The surface this binder covers is a largely helical face of an RNA polymerase sigma-70 factor from Parabacteroides, where leucines and aromatic side chains lie among charged ones. The binder is a 68-residue minibinder with two helices.

Target sequence: MDRPKEEDRELIEFKELYKSNAPMLIFYAGKYVNAIAAEDLVQDVFFKIWQKRTFLFLKEGIRTYLYRSVQHACLDYLKHQEVKGDYINTVTTQLKIEEIYYNDDPQSLFAEDERLELIYKEMDKLPEKCREVFTMSYLEERKTSEIAVLLNISPRTVEAQLYKALKILRGILLSCLIFLSNF

Starting binder: ESRLEELKRMARRLAEMLFILSRLANRFADSGDDPLAEEVREIIREFRTALRIVYRRIRRAEREERRR

Predicted starting complex, target first:
Amino acid sequence: MDRPKEEDRELIEFKELYKSNAPMLIFYAGKYVNAIAAEDLVQDVFFKIWQKRTFLFLKEGIRTYLYRSVQHACLDYLKHQEVKGDYINTVTTQLKIEEIYYNDDPQSLFAEDERLELIYKEMDKLPEKCREVFTMSYLEERKTSEIAVLLNISPRTVEAQLYKALKILRGILLSCLIFLSNF
Amino acid sequence: ESRLEELKRMARRLAEMLFILSRLANRFADSGDDPLAEEVREIIREFRTALRIVYRRIRRAEREERRR
Repeated sequence: MDRPKEEDRELIEFKELYKSNAPMLIFYAGKYVNAIAAEDLVQDVFFKIWQKRTFLFLKEGIRTYLYRSVQHACLDYLKHQEVKGDYINTVTTQLKIEEIYYNDDPQSLFAEDERLELIYKEMDKLPEKCREVFTMSYLEERKTSEIAVLLNISPRTVEAQLYKALKILRGILLSCLIFLSNF
Repeated sequence: ESRLEELKRMARRLAEMLFILSRLANRFADSGDDPLAEEVREIIREFRTALRIVYRRIRRAEREERRR
């Protein structure tokens, strides 16, 4: 009884593959699709890998396979997304499709920590409490009520910190518009 | 650094902010924080407008460089 069953070893290996790669793949997908879709697309990719046991056959190439699978899932999602009556949404979707084709480089996934650092540098301008609440909402995907309990503060205080973060992020837009006016 | 590269950097920054804002809007809507979700959607509309302007200028700059 000391040896795990073959399925138990396969499940352990699969869970490690998921834990090691899913956050970066979700972040990658999230550049092109909304957060819910990014998680769903990545979970669908991992579900198929489990069904087919692909990770047992592609051990050295599995990360590249994951990247390609998620990339293709994003493209499929974008190509089938309907226009919701907003011209800017249509233009933005087409530019995201073009960016995916332009950045077809599996090595970009391996630099994921550097890209995450760039995003967090933009967030470093938030006051400490504000950034903490924003991070829990954004990265840990916690509801306002959960954040309130975890930080032992009122839900009203959580909302105030989120509004403050949004105000600061809107200020970044103003800087960008000033930059554009100088071109 | 060239004008085209500055515009492309701006486009990436705006697109990354749109991703962050889109996740927040969906999170707030899913948790029933509708006023927060609507505030974020308004900000998203502003960022999309700016990104559209940036992409138009990128296309113009690319045409100008291609002639050289």

Every structure and outcome here is a computer prediction, with nothing measured in a laboratory. Each candidate is built on the working design, the best so far, and compared with it. Binder residues are spelled out, while target residues take three-letter names.

Does changing alanine 15 to arginine and isoleucine 43 to leucine strengthen or weaken the predicted complex? The alanine, in the first helix, has no steady contact, while the isoleucine, in the second, rests against Leu166 and Arg170.

The pair strengthens it and enters the working design. Arginine 15 grazes Glu99 and Asn103, and leucine 43 keeps the same partners. Extra reach or leucine's greater liking for helices may help, though the contacts explain little.

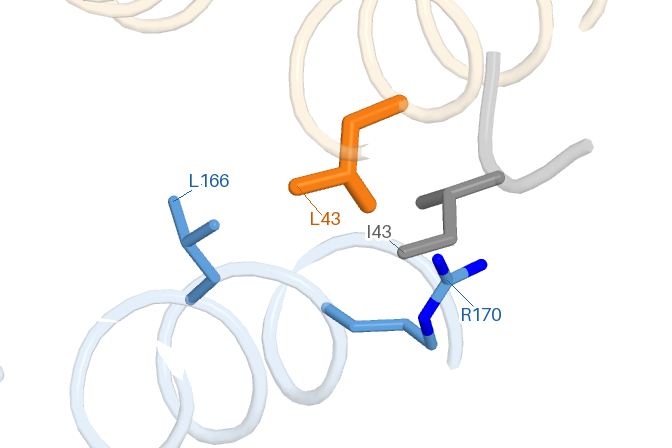
Isoleucine 43 to leucine beside Leu166 and Arg170, with the old side chain gray, the new orange and target residues blue. Each close-up shows one of several predicted models, with close polar atoms joined by dashes; some don't hold up in repeat predictions, and the text doesn't count them.

Would arginine 15 to methionine with phenylalanine 47 to tyrosine be expected to mature affinity? The arginine brushes Glu99 and Asn103, and the phenylalanine lies against Ile172 and Leu173.

No, predicted affinity stays about flat, and neither is kept. Methionine rests on Glu99, while tyrosine retains Leu173 and hydrogen-bonds to the Leu169 backbone. Losses elsewhere, including leucine 14's contact with Cys176, may offset that bond.

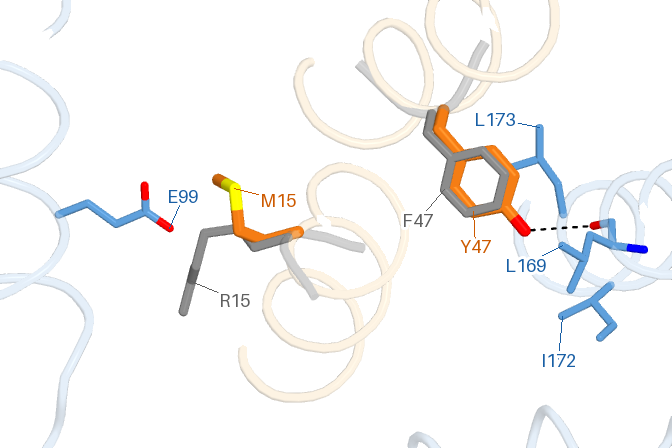
Phenylalanine 47 to tyrosine and arginine 15 to methionine near Glu99, Leu169 and Leu173, with the old binder laid onto the new pose.

Do phenylalanine 19 to glutamate and glutamate 46 to aspartate undermine the working design's modelled binding? The ring touches Phe27 and Arg115, while glutamate 46 forms a salt bridge with Arg170 and touches Leu173.

Yes, they undermine it, and the candidate cannot be placed reliably on the target. Aspartate may be too short to hold Arg170 well, but neither change is tested alone.

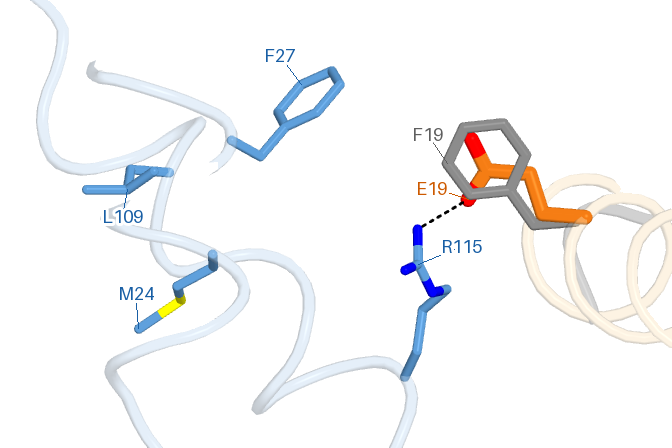
Phenylalanine 19 to glutamate near Phe27 and Arg115.

What happens to predicted affinity with arginine 15 to serine and leucine 24 to phenylalanine? The arginine skims Glu99 and Asn103, and the leucine nestles against Phe134 and Tyr138.

It falls. Serine hydrogen-bonds to Glu99, and the new ring meets Phe134, Leu162 and Leu166 but leaves Tyr138. Its bulk may disturb neighbors, since phenylalanine 28 loses Leu162 and arginine 27 trades its Glu141 salt bridge for other contacts.

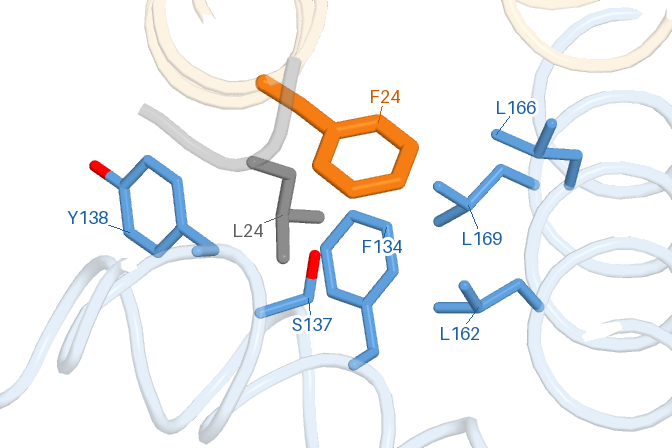
Leucine 24 to phenylalanine among Phe134, Tyr138, Leu162 and Leu166.

Is the modelled complex stronger or weaker with arginine 3 to leucine, glutamate 46 to lysine and isoleucine 53 to valine? Arginine 3 leans on Phe183, the glutamate pairs with Arg170, and the isoleucine just reaches Leu180.

It is weaker, with no trustworthy placement. Lysine would put a positive charge beside Arg170, a plausible cause, although the other changes may contribute.

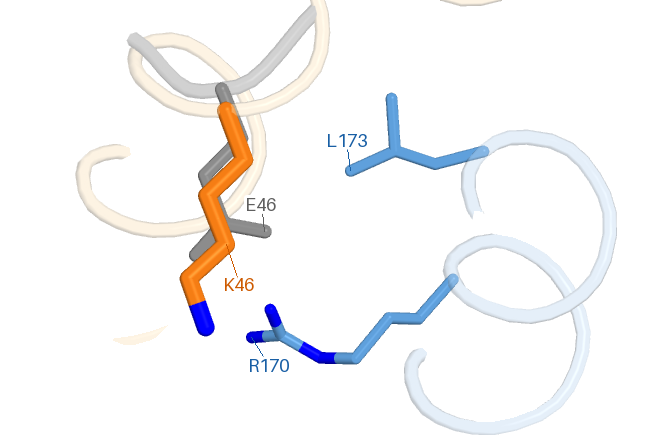
Glutamate 46 to lysine near Arg170 and Leu173, with the candidate laid onto the earlier design's pose.

Would arginine 12 to asparagine, isoleucine 20 to tyrosine and glutamate 46 to tryptophan count as predicted affinity maturation? Arginine 12 and glutamate 46 form salt bridges with Glu114 and Arg170 respectively, and the isoleucine sits against Ile119 and Tyr138.

No, predicted affinity erodes sharply, and the binder's position becomes uncertain. Removing two charge pairs while adding bulk at a hydrophobic contact offers several possible causes.

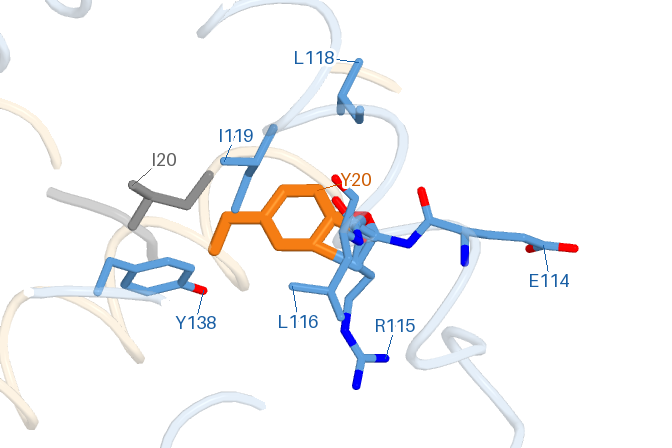
Isoleucine 20 to tyrosine near Arg115, Ile119 and Tyr138.

Do methionine 10 to alanine, phenylalanine 19 to glutamine and serine 22 to aspartate undercut the computed binding? The methionine covers Cys176 and Phe179, the phenylalanine meets Phe27 and Arg115, and the serine has no regular partner.

Yes, severely, and no dependable binding arrangement emerges. Alanine probably leaves methionine's hydrophobic patch uncovered, but the three effects cannot be separated.

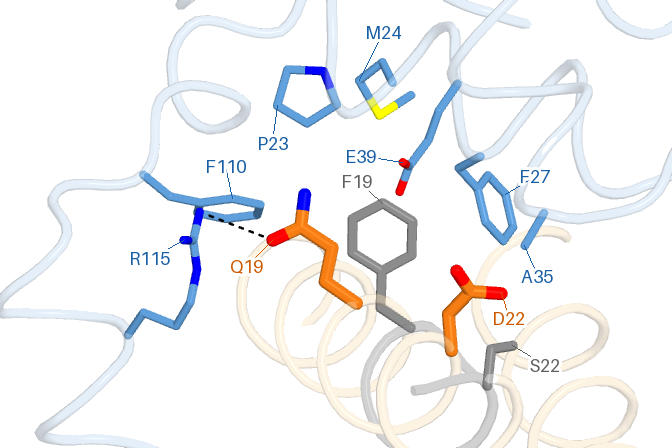
Phenylalanine 19 to glutamine and serine 22 to aspartate, with Phe27, Glu39 and Arg115 among the target residues.

How does predicted affinity respond to phenylalanine 19 to glutamate, phenylalanine 28 to tryptophan and proline 35 to glycine? The rings at 19 and 28 touch Phe27 and Arg115, and Leu162, respectively. The proline, at the start of the second helix, grazes Tyr163.

It rises, and all three join the working design. Tryptophan spans Leu162 and Leu166 and hydrogen-bonds to Ser137, while the backbones of glycine 35 and leucine 36 bond to Tyr163. These additions may explain the gain, since glutamate 19 only brushes Arg115. Its acceptance here also points toward aspartate 46 as the trouble in their earlier pairing.

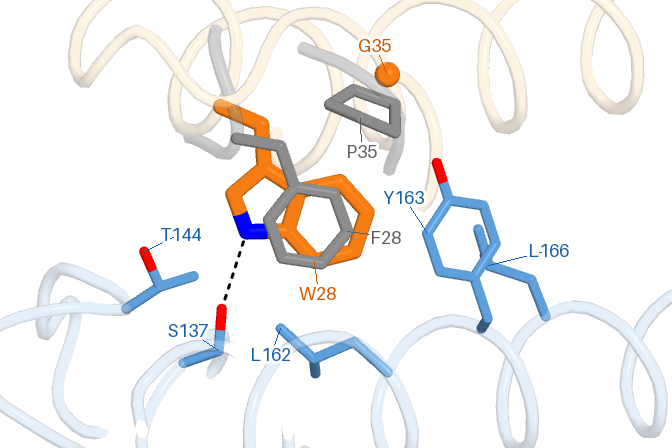
Phenylalanine 28 to tryptophan and proline 35 to glycine beside Ser137, Leu162, Tyr163 and Leu166.

Do arginine 13 to serine and glutamate 16 to threonine strengthen or weaken the modelled complex? The arginine touches Leu118 and forms a salt bridge with Glu122, while the glutamate forms one with Arg115.

They strengthen it greatly, and both carry forward. Serine hydrogen-bonds to Glu122 and Lys125, and threonine settles against Leu118, Ile119 and Glu122. Shorter side chains may let the helix sit closer, as isoleucine 20 now reaches Phe134 and methionine 17 reaches Glu122.

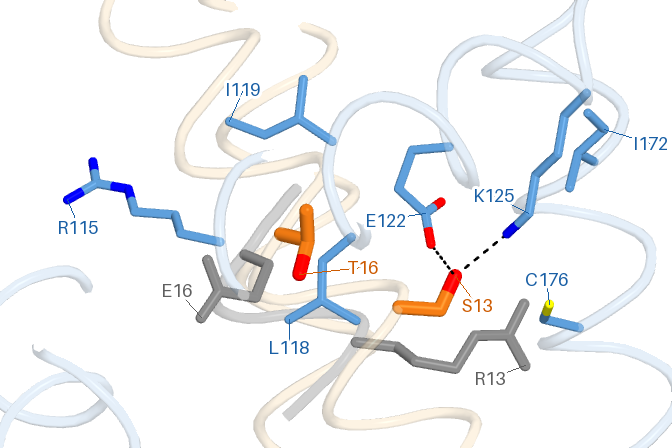
Glutamate 16 to threonine and arginine 13 to serine near Leu118, Ile119, Glu122 and Lys125.

Would asparagine 26 to serine with serine 31 to arginine mature affinity in the prediction? Neither original residue has a lasting target contact.

No, it stays about level, and the working design stands. Serine 26 remains unengaged, while arginine touches Lys143 and hydrogen-bonds to the backbones of Glu141 and Arg142. Such peripheral bonds may gain little over bonds to water.

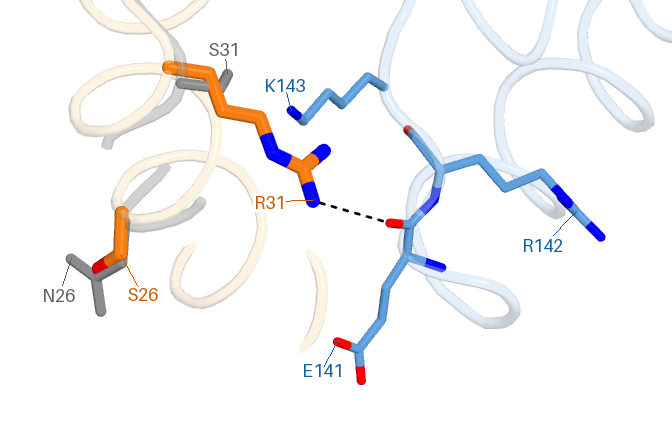
Serine 31 to arginine and asparagine 26 to serine, shown with Glu141, Arg142 and Lys143.

Do arginine 3 to lysine and methionine 17 to leucine undermine the predicted binding? The arginine rests on Phe183, and the methionine on Glu122 and Leu169.

No, the candidate keeps pace, though it is not adopted. Both replacements retain their partners, probably because each preserves the original's chemical character.

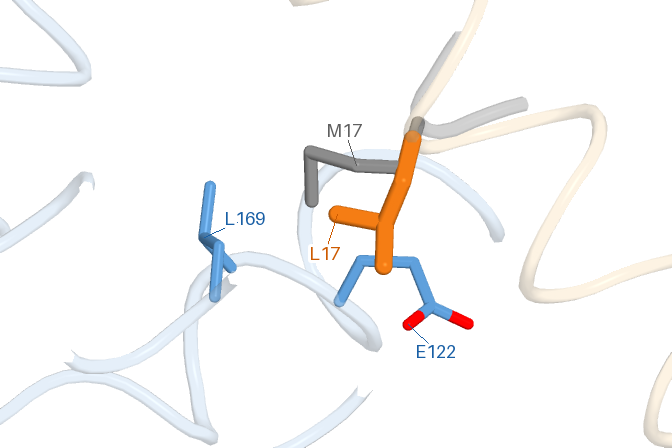
Methionine 17 to leucine beside Glu122 and Leu169.

What becomes of computed affinity with serine 13 to arginine and arginine 57 to lysine? The serine bonds to Glu122 and Lys125, while the arginine touches Leu180 and bonds to its backbone.

It falls. Arginine 13 regains the Glu122 salt bridge but sits near positively charged Lys125, which may repel it. Lysine 57 moves the backbone bond to Phe183 and could share responsibility.

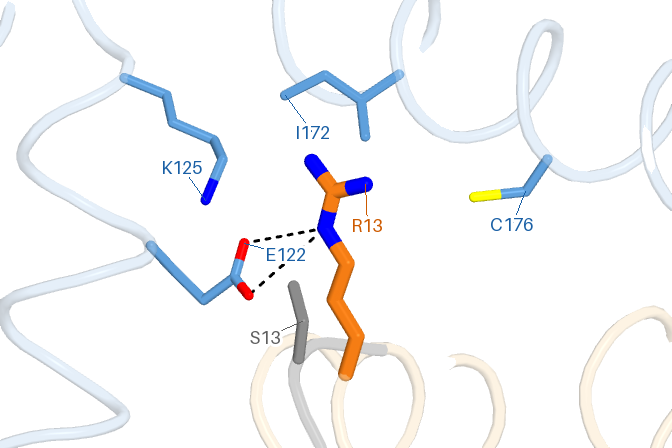
Serine 13 to arginine near Glu122 and Lys125.

Do serine 13 to threonine and tyrosine 55 to asparagine tighten or loosen the predicted complex? The serine links Glu122 and Lys125, and the tyrosine only skims Tyr102.

They loosen it greatly, and the binder shifts. Threonine touches Leu118 without making serine's hydrogen bonds, asparagine finds no steady partner, and threonine 16 and methionine 17 lose Glu122. Even one added methyl may crowd position 13, though the lost tyrosine could matter too.

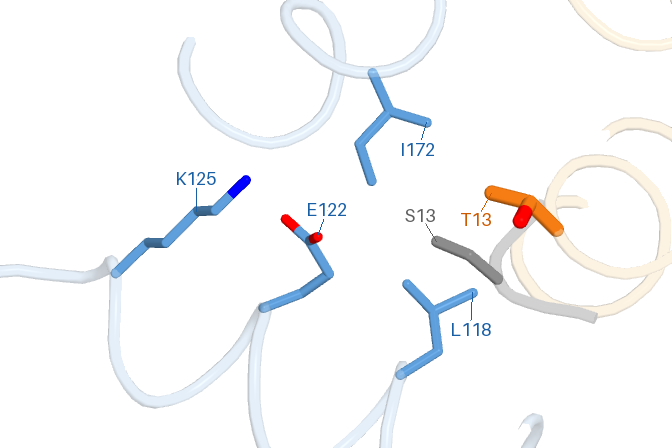
Serine 13 to threonine near Leu118, Glu122 and Lys125.

Would glutamate 6 to aspartate with arginine 12 to phenylalanine be predicted to mature affinity? The glutamate lies against Phe179, and the arginine against Leu118.

No, predicted affinity erodes steeply. Aspartate loses Phe179, while phenylalanine meets Glu114 and Leu118. Serine 13 loses both hydrogen bonds and threonine 16 leaves Glu122, suggesting that nearby changes can unseat this stretch of helix.

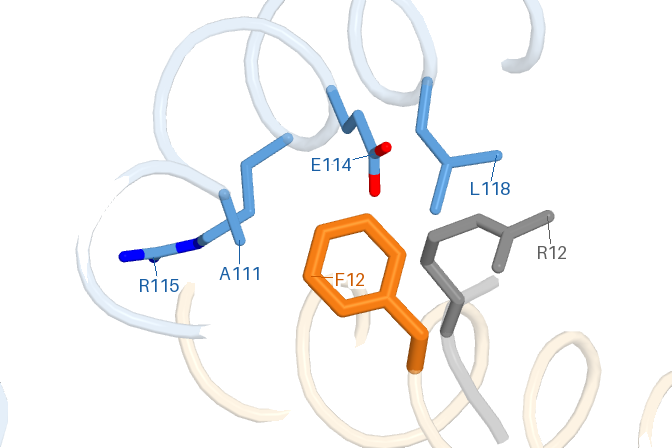
Arginine 12 to phenylalanine near Glu114 and Leu118.

Do arginine 3 to asparagine and serine 13 to isoleucine undermine the modelled binding? The arginine contacts Phe183, and the serine bonds to Glu122 and Lys125.

Yes, heavily. Asparagine keeps Phe183, but isoleucine scarcely reaches Glu122, which threonine 16 also loses. A branched hydrocarbon cannot replace serine's hydrogen bonds, making position 13 the likelier cause.

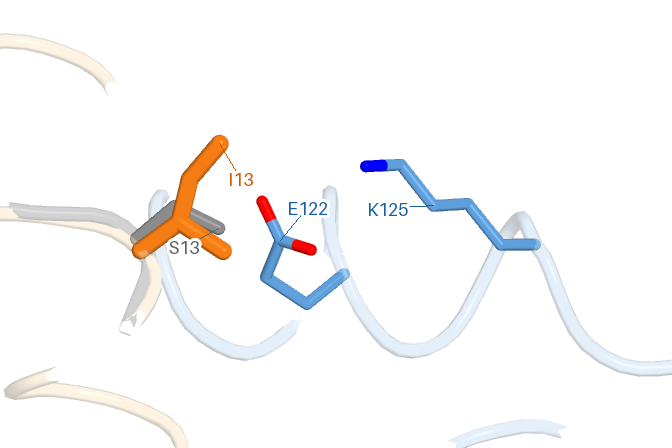
Serine 13 to isoleucine beside Glu122 and Lys125.

The best design overall is the candidate that introduces serine 13 and threonine 16, and it also carries arginine 15, glutamate 19, tryptophan 28, glycine 35 and leucine 43. It is predicted to bind far better than the start, with a confidently modelled interface.

Final binder: ESRLEELKRMARSLRTMLEILSRLANRWADSGDDGLAEEVRELIREFRTALRIVYRRIRRAEREERRR

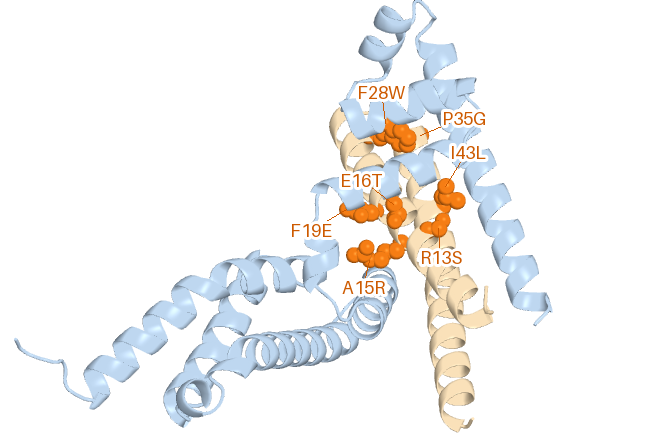
The whole final complex, with the target pale blue, the binder pale orange and side chains that differ from the start as orange spheres.

What, then, does this target want? The predictions favor a hydrophobic core, with methionine 10 on Cys176 and Phe179, methionine or leucine 17 on Leu169, isoleucine 20 and leucine 24 on Phe134 and Tyr138, leucine 43 on Leu166, and phenylalanine 47 on Leu173. They favor small hydroxyl-bearing residues near Glu122, serine at 13 and threonine at 16. Tryptophan 28 bonding to Ser137, an available backbone at 35 facing Tyr163, and glutamate 46 paired with Arg170 round out the interface.

The predictions argue against enlarging serine 13, replacing glutamate 46, placing aromatic rings at 12, 20 or 24, and shortening 6 or 10. Because every candidate combines changes, these preferences remain inferences about individual positions.